Binding a thioesterase domain-containing protein with an antibody Fv

This site on an Actinomycetes thioesterase domain-containing protein poses a mixed chemical problem. It combines an N-terminal tail, largely nonpolar helical surfaces and a stretch of strand, so a binder has to bury hydrophobic side chains without stranding polar groups away from water.

Target: MTVTAEAIYALAPYVRTLGVRFDRIAPDRVVARLAHSAALSTTGGGLHGGAVMGLADATAAVCAALNGSPGVAPATADSTTHFLRPVTDSAIATAVPMRVSARQVVVTVEVRDASGELCAHVVQTVRLLPPGT

Starting Fv: VH: QVQLVQSGAEVKKPGSSVKVSCKASGYTNTYYLISWVRQAPGQGLEYLGNIVSRTGYTNYNEKFKGRVTITADKSTSTAYMELSSLRSEDTAVYYCARDTIPLYAPENIYVWGQGTMVTVSS VL: DVVMTQSPLSLPVTLGQPASISCRSSQSLVALNGNNALNWFQQRPGQSPRRLIYKASDRDSGVPDRFSGSGSGTDFTLKISRVEAEDVGVYYCMQELESPFTFGQGTKLEIK

Backbone model:
């Protein structure tokens, strides 16, 4: 398969189930989005914090995989999310690699709303597992 | 040098079901897509659906909604396609195909099985 | 569903001459990394299909260099620079951008 949203959904069906859509997939920067909906709402009416974390995790995992050797699989080791503002329309996640090594990638993810306001900041450590693990 | 070997030809009556197998050999990558495609006599290729080898997640063509079931057994490296409520227009050669899913694979490989003729007749 | 439309559906060609097959999609096939999610398959008489081209332009392993693919977005072309007798068969384009994956109608290549 070519690297498409369908390839990512094949690797991780939860990403499709959550409703994540990818706008850009490159080793230097991965961009994905998640539209707000009633099914993804928190008590206050904004996008649920778990959905924000799910968007960030998917975006970071793809970013990490693109920075590993061919055939490695990403596995999240650690994720820290700072929630700064509610997301009321769409969440846009931008993942960039902070540090790349043979066995892990540290990824930063900024989650912004449709107006460009920073709504969450994520630092995620992603392990790179060899083929067949 | 991946090879896909399908089960033998079948003759079925309308209203029954058929289950076609597709066994992979020679390659052990666990992140691949098994697609099922059919071809009625003298006609083009028609995509039925797929299964992801490692997760078991399936995608179906809505045209066949409720009639097609795709499964896999990782221990035997075998995928299955079952088509129920057979009609005469389901007479076709049924192919499996294996596609490498990117990101988790070192090579891009696409391989077809030999095909399985399914004849539906009264 | 993404509709794939091939032209021509029947292509008689003189041995040793070039052949060209068009494939059009109902929407852009440009993937998120800029590659086109388009495959070309060859089916010789009585055989299973075989992939010739992926990413619109990349030849698969063991495919002769007389086969080339080109195009981007919605318009794609498969070319055979010099048709040989073994090239007889039906050629299909297939998109893999969106589920369900879909084929063109096929182009039957014959030696006239």
């Amino acid at each position: 398969m070519t690297v498409t949203a369908e390839a990512i959904y094949a690797l991780a069906p939860y990403v499709r189930t959550l409703g994540v859509r990818f706008d850009r997939i490159a080793p230097d920067r991965v961009v994905a989005r998640l539209a707000h909906s009633a099914a993804l709402s928190t008590t206050g009416g904004g996008l649920h914090g778990g959905a924000v974390m799910g968007l960030a995790d998917a975006t970071a995992a793809v970013c990490a995989a693109l920075n590993g050797s061919p055939g490695v699989a990403p596995a999240t080791a650690d994720s820290t999310t700072h929630f700064l503002r509610p997301v009321t329309d769409s969440a846009i996640a931008t993942a960039v690699p902070m540090r790349v090594s043979a066995r892990q990638v540290v990824v930063t993810v900024e989650v912004r709303d449709a107006s460009g306001e920073l709504c969450a900041h994520v630092v995620q450590t992603v392990r790179l597992l060899p083929p067949g693990t | 040098q991946v090879q896909l070997v399908q089960s033998g030809a079948e003759v079925k009556k309308p209203g029954s079901s058929v289950k076609v197998s597709c066994k992979a050999s020679g390659y052990t990558n666990t992140y691949y897509l098994i697609s099922w495609v059919r071809q009625a006599p003298g006609q083009g290729l028609e995509y039925l659906g797929n299964i992801v080898s490692r997760t078991g997640y399936t995608n179906y063509n809505e045209k066949f909604k409720g009639r097609v079931t795709i499964t896999a057994d990782k221990s035997t490296s075998t995928a299955y396609m079952e088509l129920s409520s057979l009609r005469s227009e389901d007479t076709a050669v049924y192919y499996c195909a294996r596609d490498t899913i990117p990101l988790y694979a070192p090579e891009n490989i696409y391989v077809w099985g030999q095909g399985t003729m399914v004849t539906v007749s009264s | 569903d993404v509709v794939m439309t091939q032209s021509p559906l029947s292509l008689p060609v003189t041995l040793g001459q070039p052949a060209s097959i068009s494939c059009r999609s109902s929407q852009s096939l440009v993937a998120l990394n800029g590659n086109n999610a388009l495959n070309w398959f060859q089916q010789r008489p009585g055989q299973s299909p075989r992939r010739l081209i992926y990413k619109a332009s990349d030849r698969d392993s063991g495919v002769p260099d007389r086969f080339s693919g080109s195009g981007s977005g919605t318009d794609f072309t498969l070319k055979i620079s010099r048709v040989e007798a073994e090239d007889v068969g039906v050629y299909y384009c297939m998109q893999e951008l969106e589920s369900p994956f879909t084929f063109g109608q096929g182009t039957k290549l014959e030696i006239k």

All structures and binding effects here are computed estimates awaiting experimental confirmation. H: and L: mark the binder's heavy and light chains, and target residues have no prefix. Numbering is sequential along each chain, not by an antibody scheme. The baseline is the best design so far, initially the starting Fv.

1. H:P102L/L:L32I changes a CDR-H3 proline resting on M1, V3 and A7, and a CDR-L1 leucine lying along F22 to I25. With both edits applied, predicted binding is sharply reduced. The variant has no reliable bound structure, so contacts cannot explain the drop, and neither edit can be singled out.

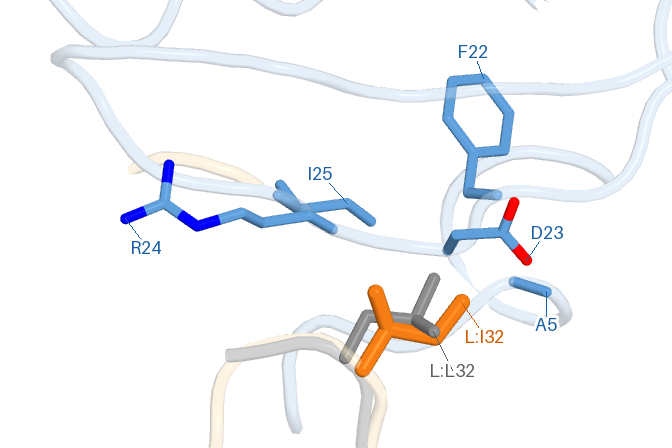
L:L32I near A5 and F22 to I25, with the old side chain gray, the new one orange and target residues blue. Each close-up shows one of several predicted models, with close polar atoms joined by dashes; the text counts only contacts that most of the models share.

2. H:T100M/L:A37G alters a threonine whose backbone hydrogen-bonds to that of M1, and an alanine grazing T2 and T4. Benchmarked against the baseline, this design ranks far lower for predicted binding. No dependable complex emerges, leaving the cause open.

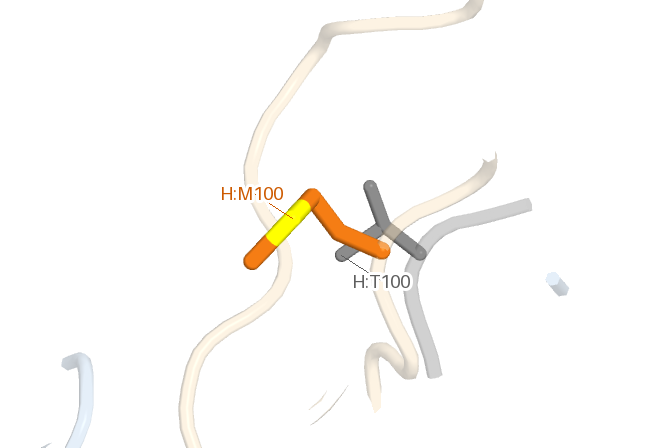
H:T100M, with no target residue close enough to be drawn.

3. H:A105S adds a hydroxyl to a CDR-H3 residue that brushes the loop at P70 and G71. Checked in silico, it looks like an upgrade and becomes the baseline. Serine only skims G71, but H:P102 gains T2, H:P106 reaches P131 and L:L32 forms a backbone hydrogen bond with V3, while L:E96 loses its bonds to T2. The benefit may be indirect, through a shift in how the loops sit.

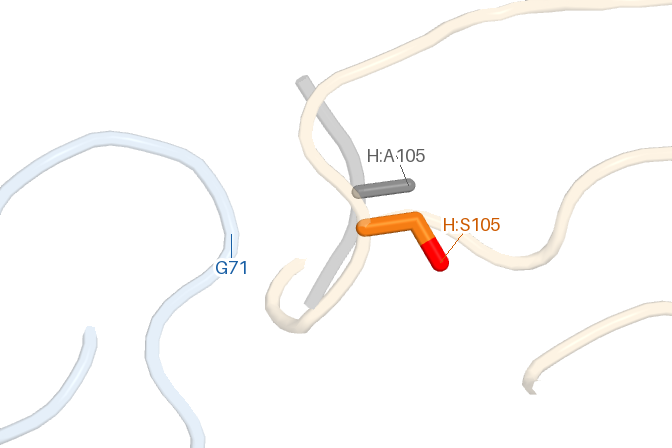
H:A105S beside G71.

4. H:Y104V replaces the CDR-H3 ring lying against L11, A65, A73 and P74. In predicted binding, this design greatly underperforms the baseline. Valine keeps L11 and A73 but loses A65 and P74, suggesting that it is too short to span this nonpolar patch.

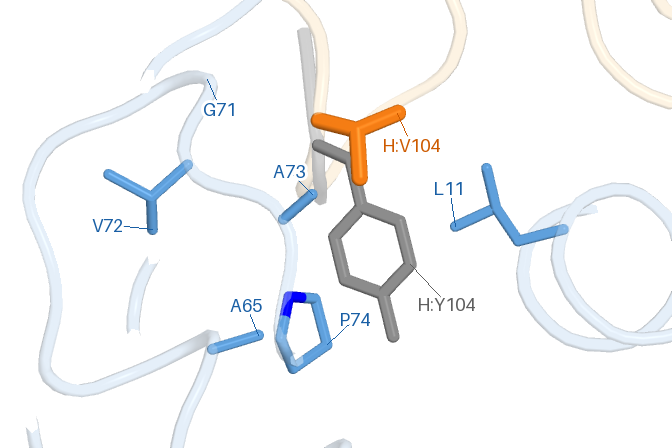
H:Y104V among L11, A65, A73 and P74.

5. H:P102G removes the ring that now sits against M1, T2, V3 and A7. Modelled in complex with the target, the variant seems a much weaker binder. Glycine makes a backbone hydrogen bond with M1 but gives up the packing, and CDR-L1 loses its hold on V3. Lost surface and a floppier loop are both plausible costs.

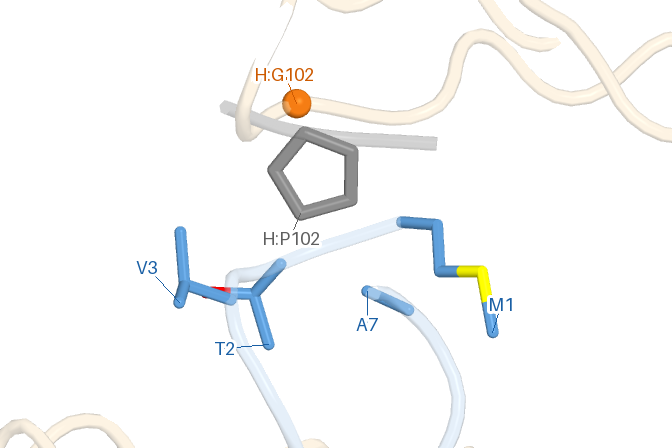
H:P102G beside M1, T2, V3 and A7.

6. H:P106A/L:L32S changes a proline touching G71 and P131, and the leucine that contacts T4, F22 and I25 and bonds to the V3 backbone. The predicted outcome is a far more stable complex, and both edits carry forward. H:A106 meets P70, L:S32 hydrogen-bonds to the backbones of F22 and I25, and H:L103 trades V3 for V62 and A65. A small polar residue may suit the strand's available backbone groups, though the two edits' contributions cannot be separated.

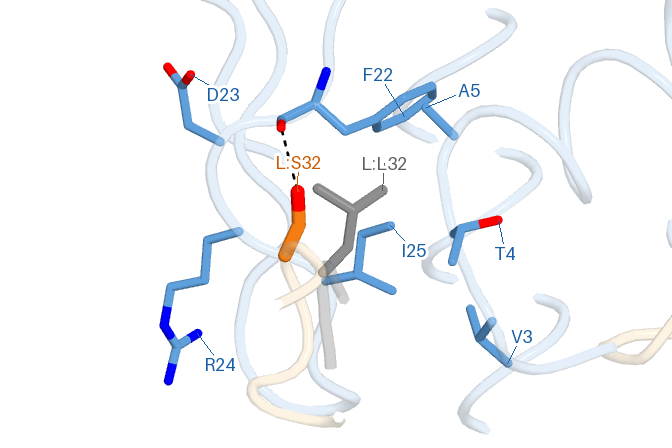
L:L32S near V3 to A5 and F22 to I25.

7. H:L103W/L:A31Y enlarges a leucine nestled among L11, V62, A65 and L66, and an alanine on T4. With these edits applied, binding is expected to fall steeply. Tryptophan reaches V3, I8 and the A73 backbone but leaves L66, while tyrosine covers T2 to T4. Elsewhere H:Y31 loses L11, H:I101 loses A7 and H:R54 loses T133, so the added bulk may push the Fv into a poorer fit.

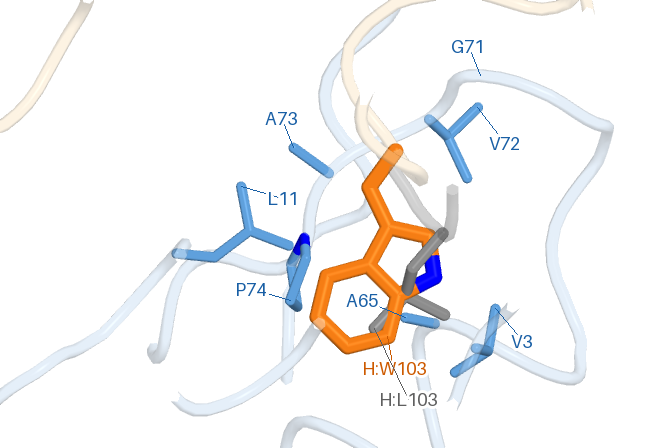
H:L103W near V3, L11, A65 and A73, with the old binder laid onto the new pose.

8. H:Y104D/L:S99Y swaps the ring on L11, A65, A73 and P74 for an acid, and replaces a CDR-L3 serine hydrogen-bonded to E6. Against the baseline, the design ranks far lower for computed binding. Its placement is too uncertain to assign contacts. Burying a charge on that nonpolar patch is probably costly, but the new tyrosine could also contribute.

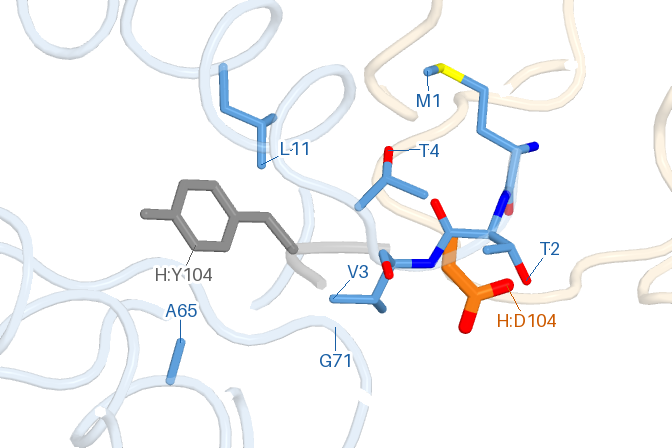
H:Y104D laid onto the earlier design's pose, with M1 to T4, L11, A65 and G71 drawn.

9. H:Y104M offers the same L11, A65, A73 and P74 patch a flexible hydrophobic chain. Checked in silico, it looks like a downgrade. Methionine retains L11, A73 and P74 but misses A65, and H:L103 slips off V62 and A65. Its length may explain why it costs less than valine, while still falling short of a broad ring.

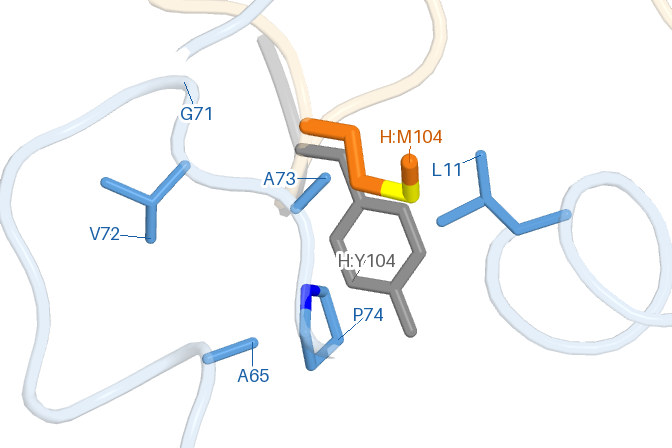
H:Y104M among L11, A65, A73 and P74.

10. H:S53P/L:S99P replaces a CDR-H2 serine with no lasting target contact and the serine bonded to E6. The variant's predicted binding outperforms the baseline, and both prolines are kept. L:P99 now rests against E6, and H:P53 stays off the target. Nearby, H:T55 bonds to the A10 backbone and touches P13, and H:Y57 bonds to E6, although H:R54 releases T133. Stiffer loops may position these neighbours better, with either proline or both responsible.

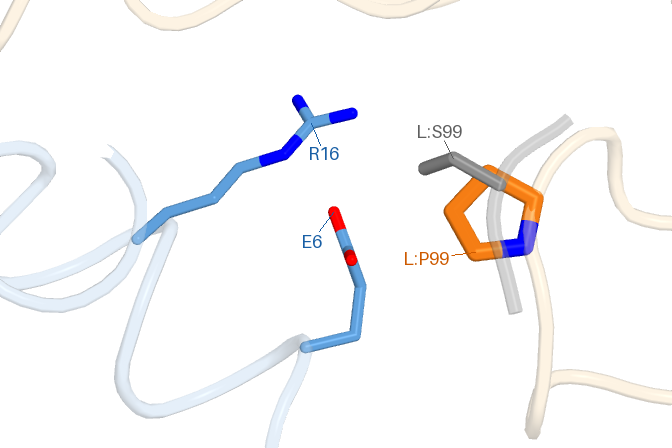
L:S99P with E6 and R16.

11. H:Y104F/L:N35D strips the hydroxyl from the ring on the L11 patch and makes an acid of an asparagine hydrogen-bonded to T2. Modelled with the target, this design seems about equal as a binder, so the baseline stands. Phenylalanine keeps all of tyrosine's packing partners, suggesting that the ring matters more than the hydroxyl. L:D35 only grazes T2, but L:E96 bonds to it, perhaps compensating.

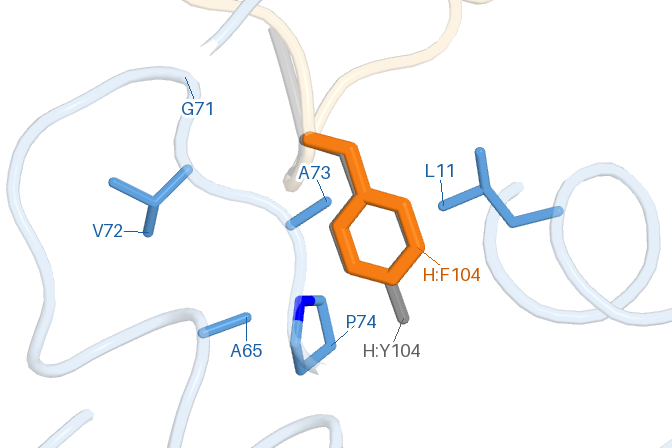
H:Y104F among L11, A65, A73 and P74.

12. H:I101V/H:S105E shortens an isoleucine touching M1, A7, A10 and L11, and puts a charge where serine skims G71. The computed outcome is a less stable complex. Valine no longer reaches M1, glutamate finds no new partner and H:L103 loses V62. Reduced packing, an unpaired charge or both could be at fault.

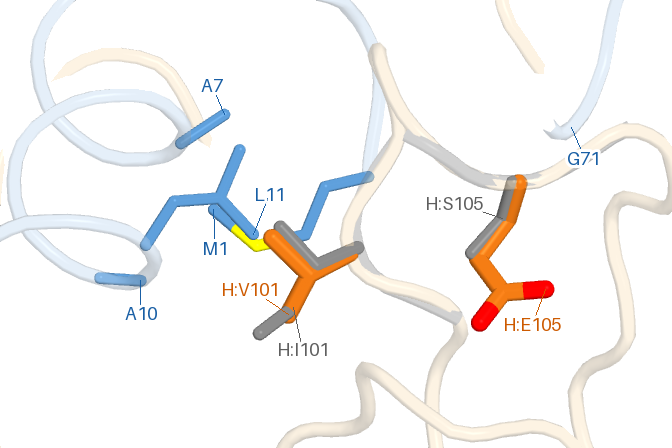
H:I101V/H:S105E with M1, A7, A10, L11 and G71.

13. H:V52Y enlarges a CDR-H2 valine seated on A10. With this edit applied, predicted binding is reduced. Tyrosine adds L11, but H:I101 loses M1, H:L103 loses V62 and L:F101 loses E6. The ring seems to gain local contact at the expense of the wider fit.

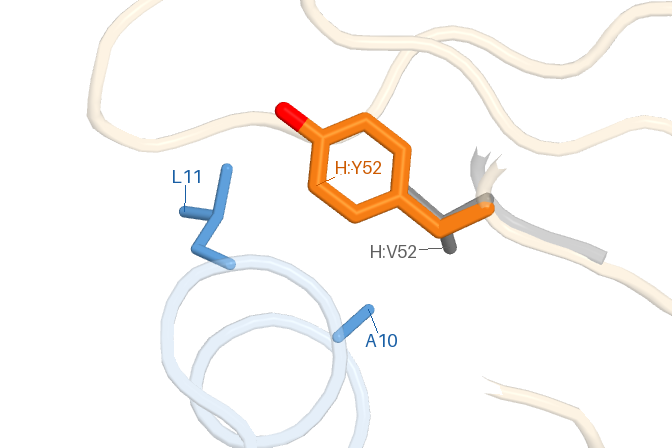
H:V52Y against A10 and L11.

14. H:P102N/L:E96D replaces the proline on M1, T2, V3 and A7, and shortens a glutamate lying against M1. Benchmarked against the baseline, it ranks lower for predicted binding. Asparagine, like glycine, trades packing for a backbone bond with M1, aspartate scarcely reaches the tail, and H:L103 leaves V62, A65 and L66. Either edit could loosen the grip on the N-terminus.

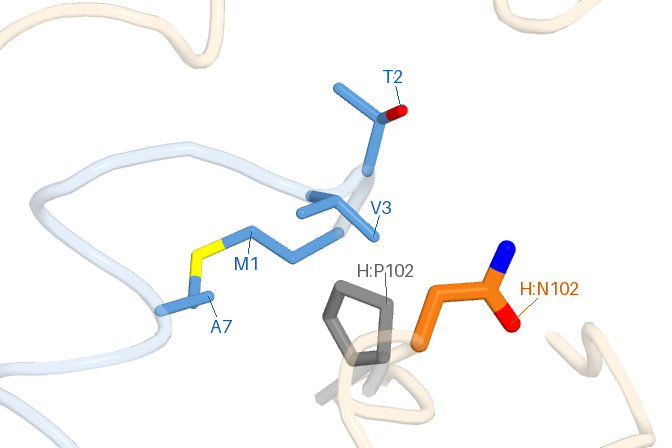
H:P102N beside M1, T2, V3 and A7.

15. H:P102T/L:S32T changes that same tail-packing proline and the serine bonded to F22 and I25. Its predicted binding roughly parallels the baseline, which is retained. L:T32 keeps the I25 bond but loses the one to F22. H:T102 bonds to the M1 backbone through both its own backbone and its side chain, which may offset the lost proline packing. H:L103 again leaves V62, A65 and L66, so that shift need not bring a net penalty.

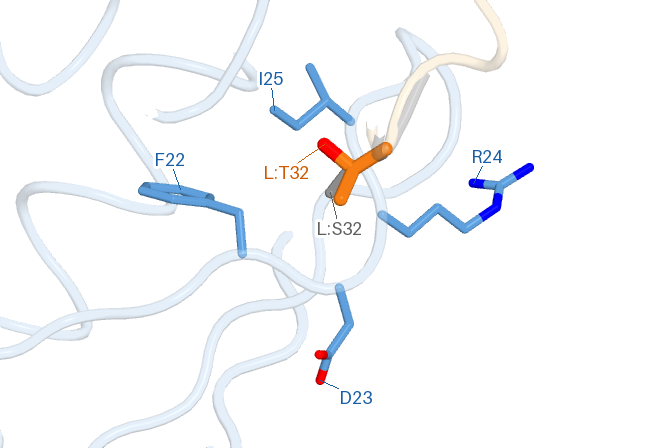
L:S32T along F22 to I25.

The best overall is design 10, which carries H:S53P/H:A105S/H:P106A/L:L32S/L:S99P. It is predicted to bind far better than the start, and its interface is modelled with confidence.

Final Fv: VH: QVQLVQSGAEVKKPGSSVKVSCKASGYTNTYYLISWVRQAPGQGLEYLGNIVPRTGYTNYNEKFKGRVTITADKSTSTAYMELSSLRSEDTAVYYCARDTIPLYSAENIYVWGQGTMVTVSS VL: DVVMTQSPLSLPVTLGQPASISCRSSQSLVASNGNNALNWFQQRPGQSPRRLIYKASDRDSGVPDRFSGSGSGTDFTLKISRVEAEDVGVYYCMQELEPPFTFGQGTKLEIK

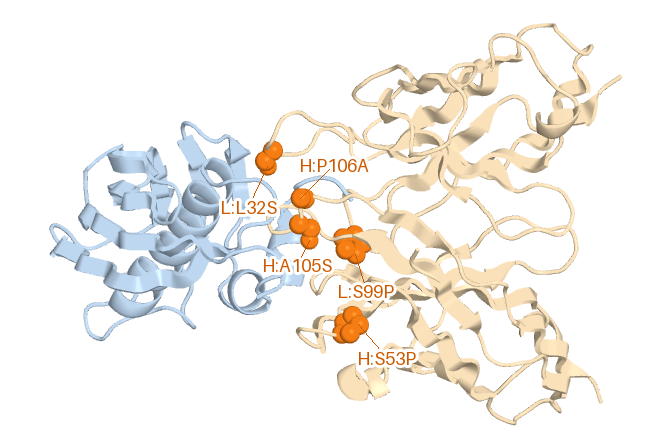
The final complex, with the target pale blue, the binder pale orange and side chains that differ from the start as orange spheres.

The predictions favor a hydrophobic CDR-H3 core: isoleucine at H:101 spanning M1 and the helix at A7 to L11, leucine at H:103 against L11 and V62 to L66, and an aromatic ring at H:104 covering L11, A65, A73 and P74. H:D99 and H:T100 hold the M1 backbone while proline at H:102 packs against the tail. Threonine at H:102 and phenylalanine at H:104 appear tolerated, though each is seen only alongside another edit.

Around that core, they favor compact residues at H:52 and H:105, a small polar residue at L:32 to meet the strand backbone, and hydrogen bonds from H:T55 and H:Y57 to A10 and E6, which accompany the prolines at H:53 and L:99. They disfavor glycine at H:102, losing the ring at H:104, and aromatic bulk at H:52 or at H:103 and L:31 together, even where the larger side chain touches more of the target.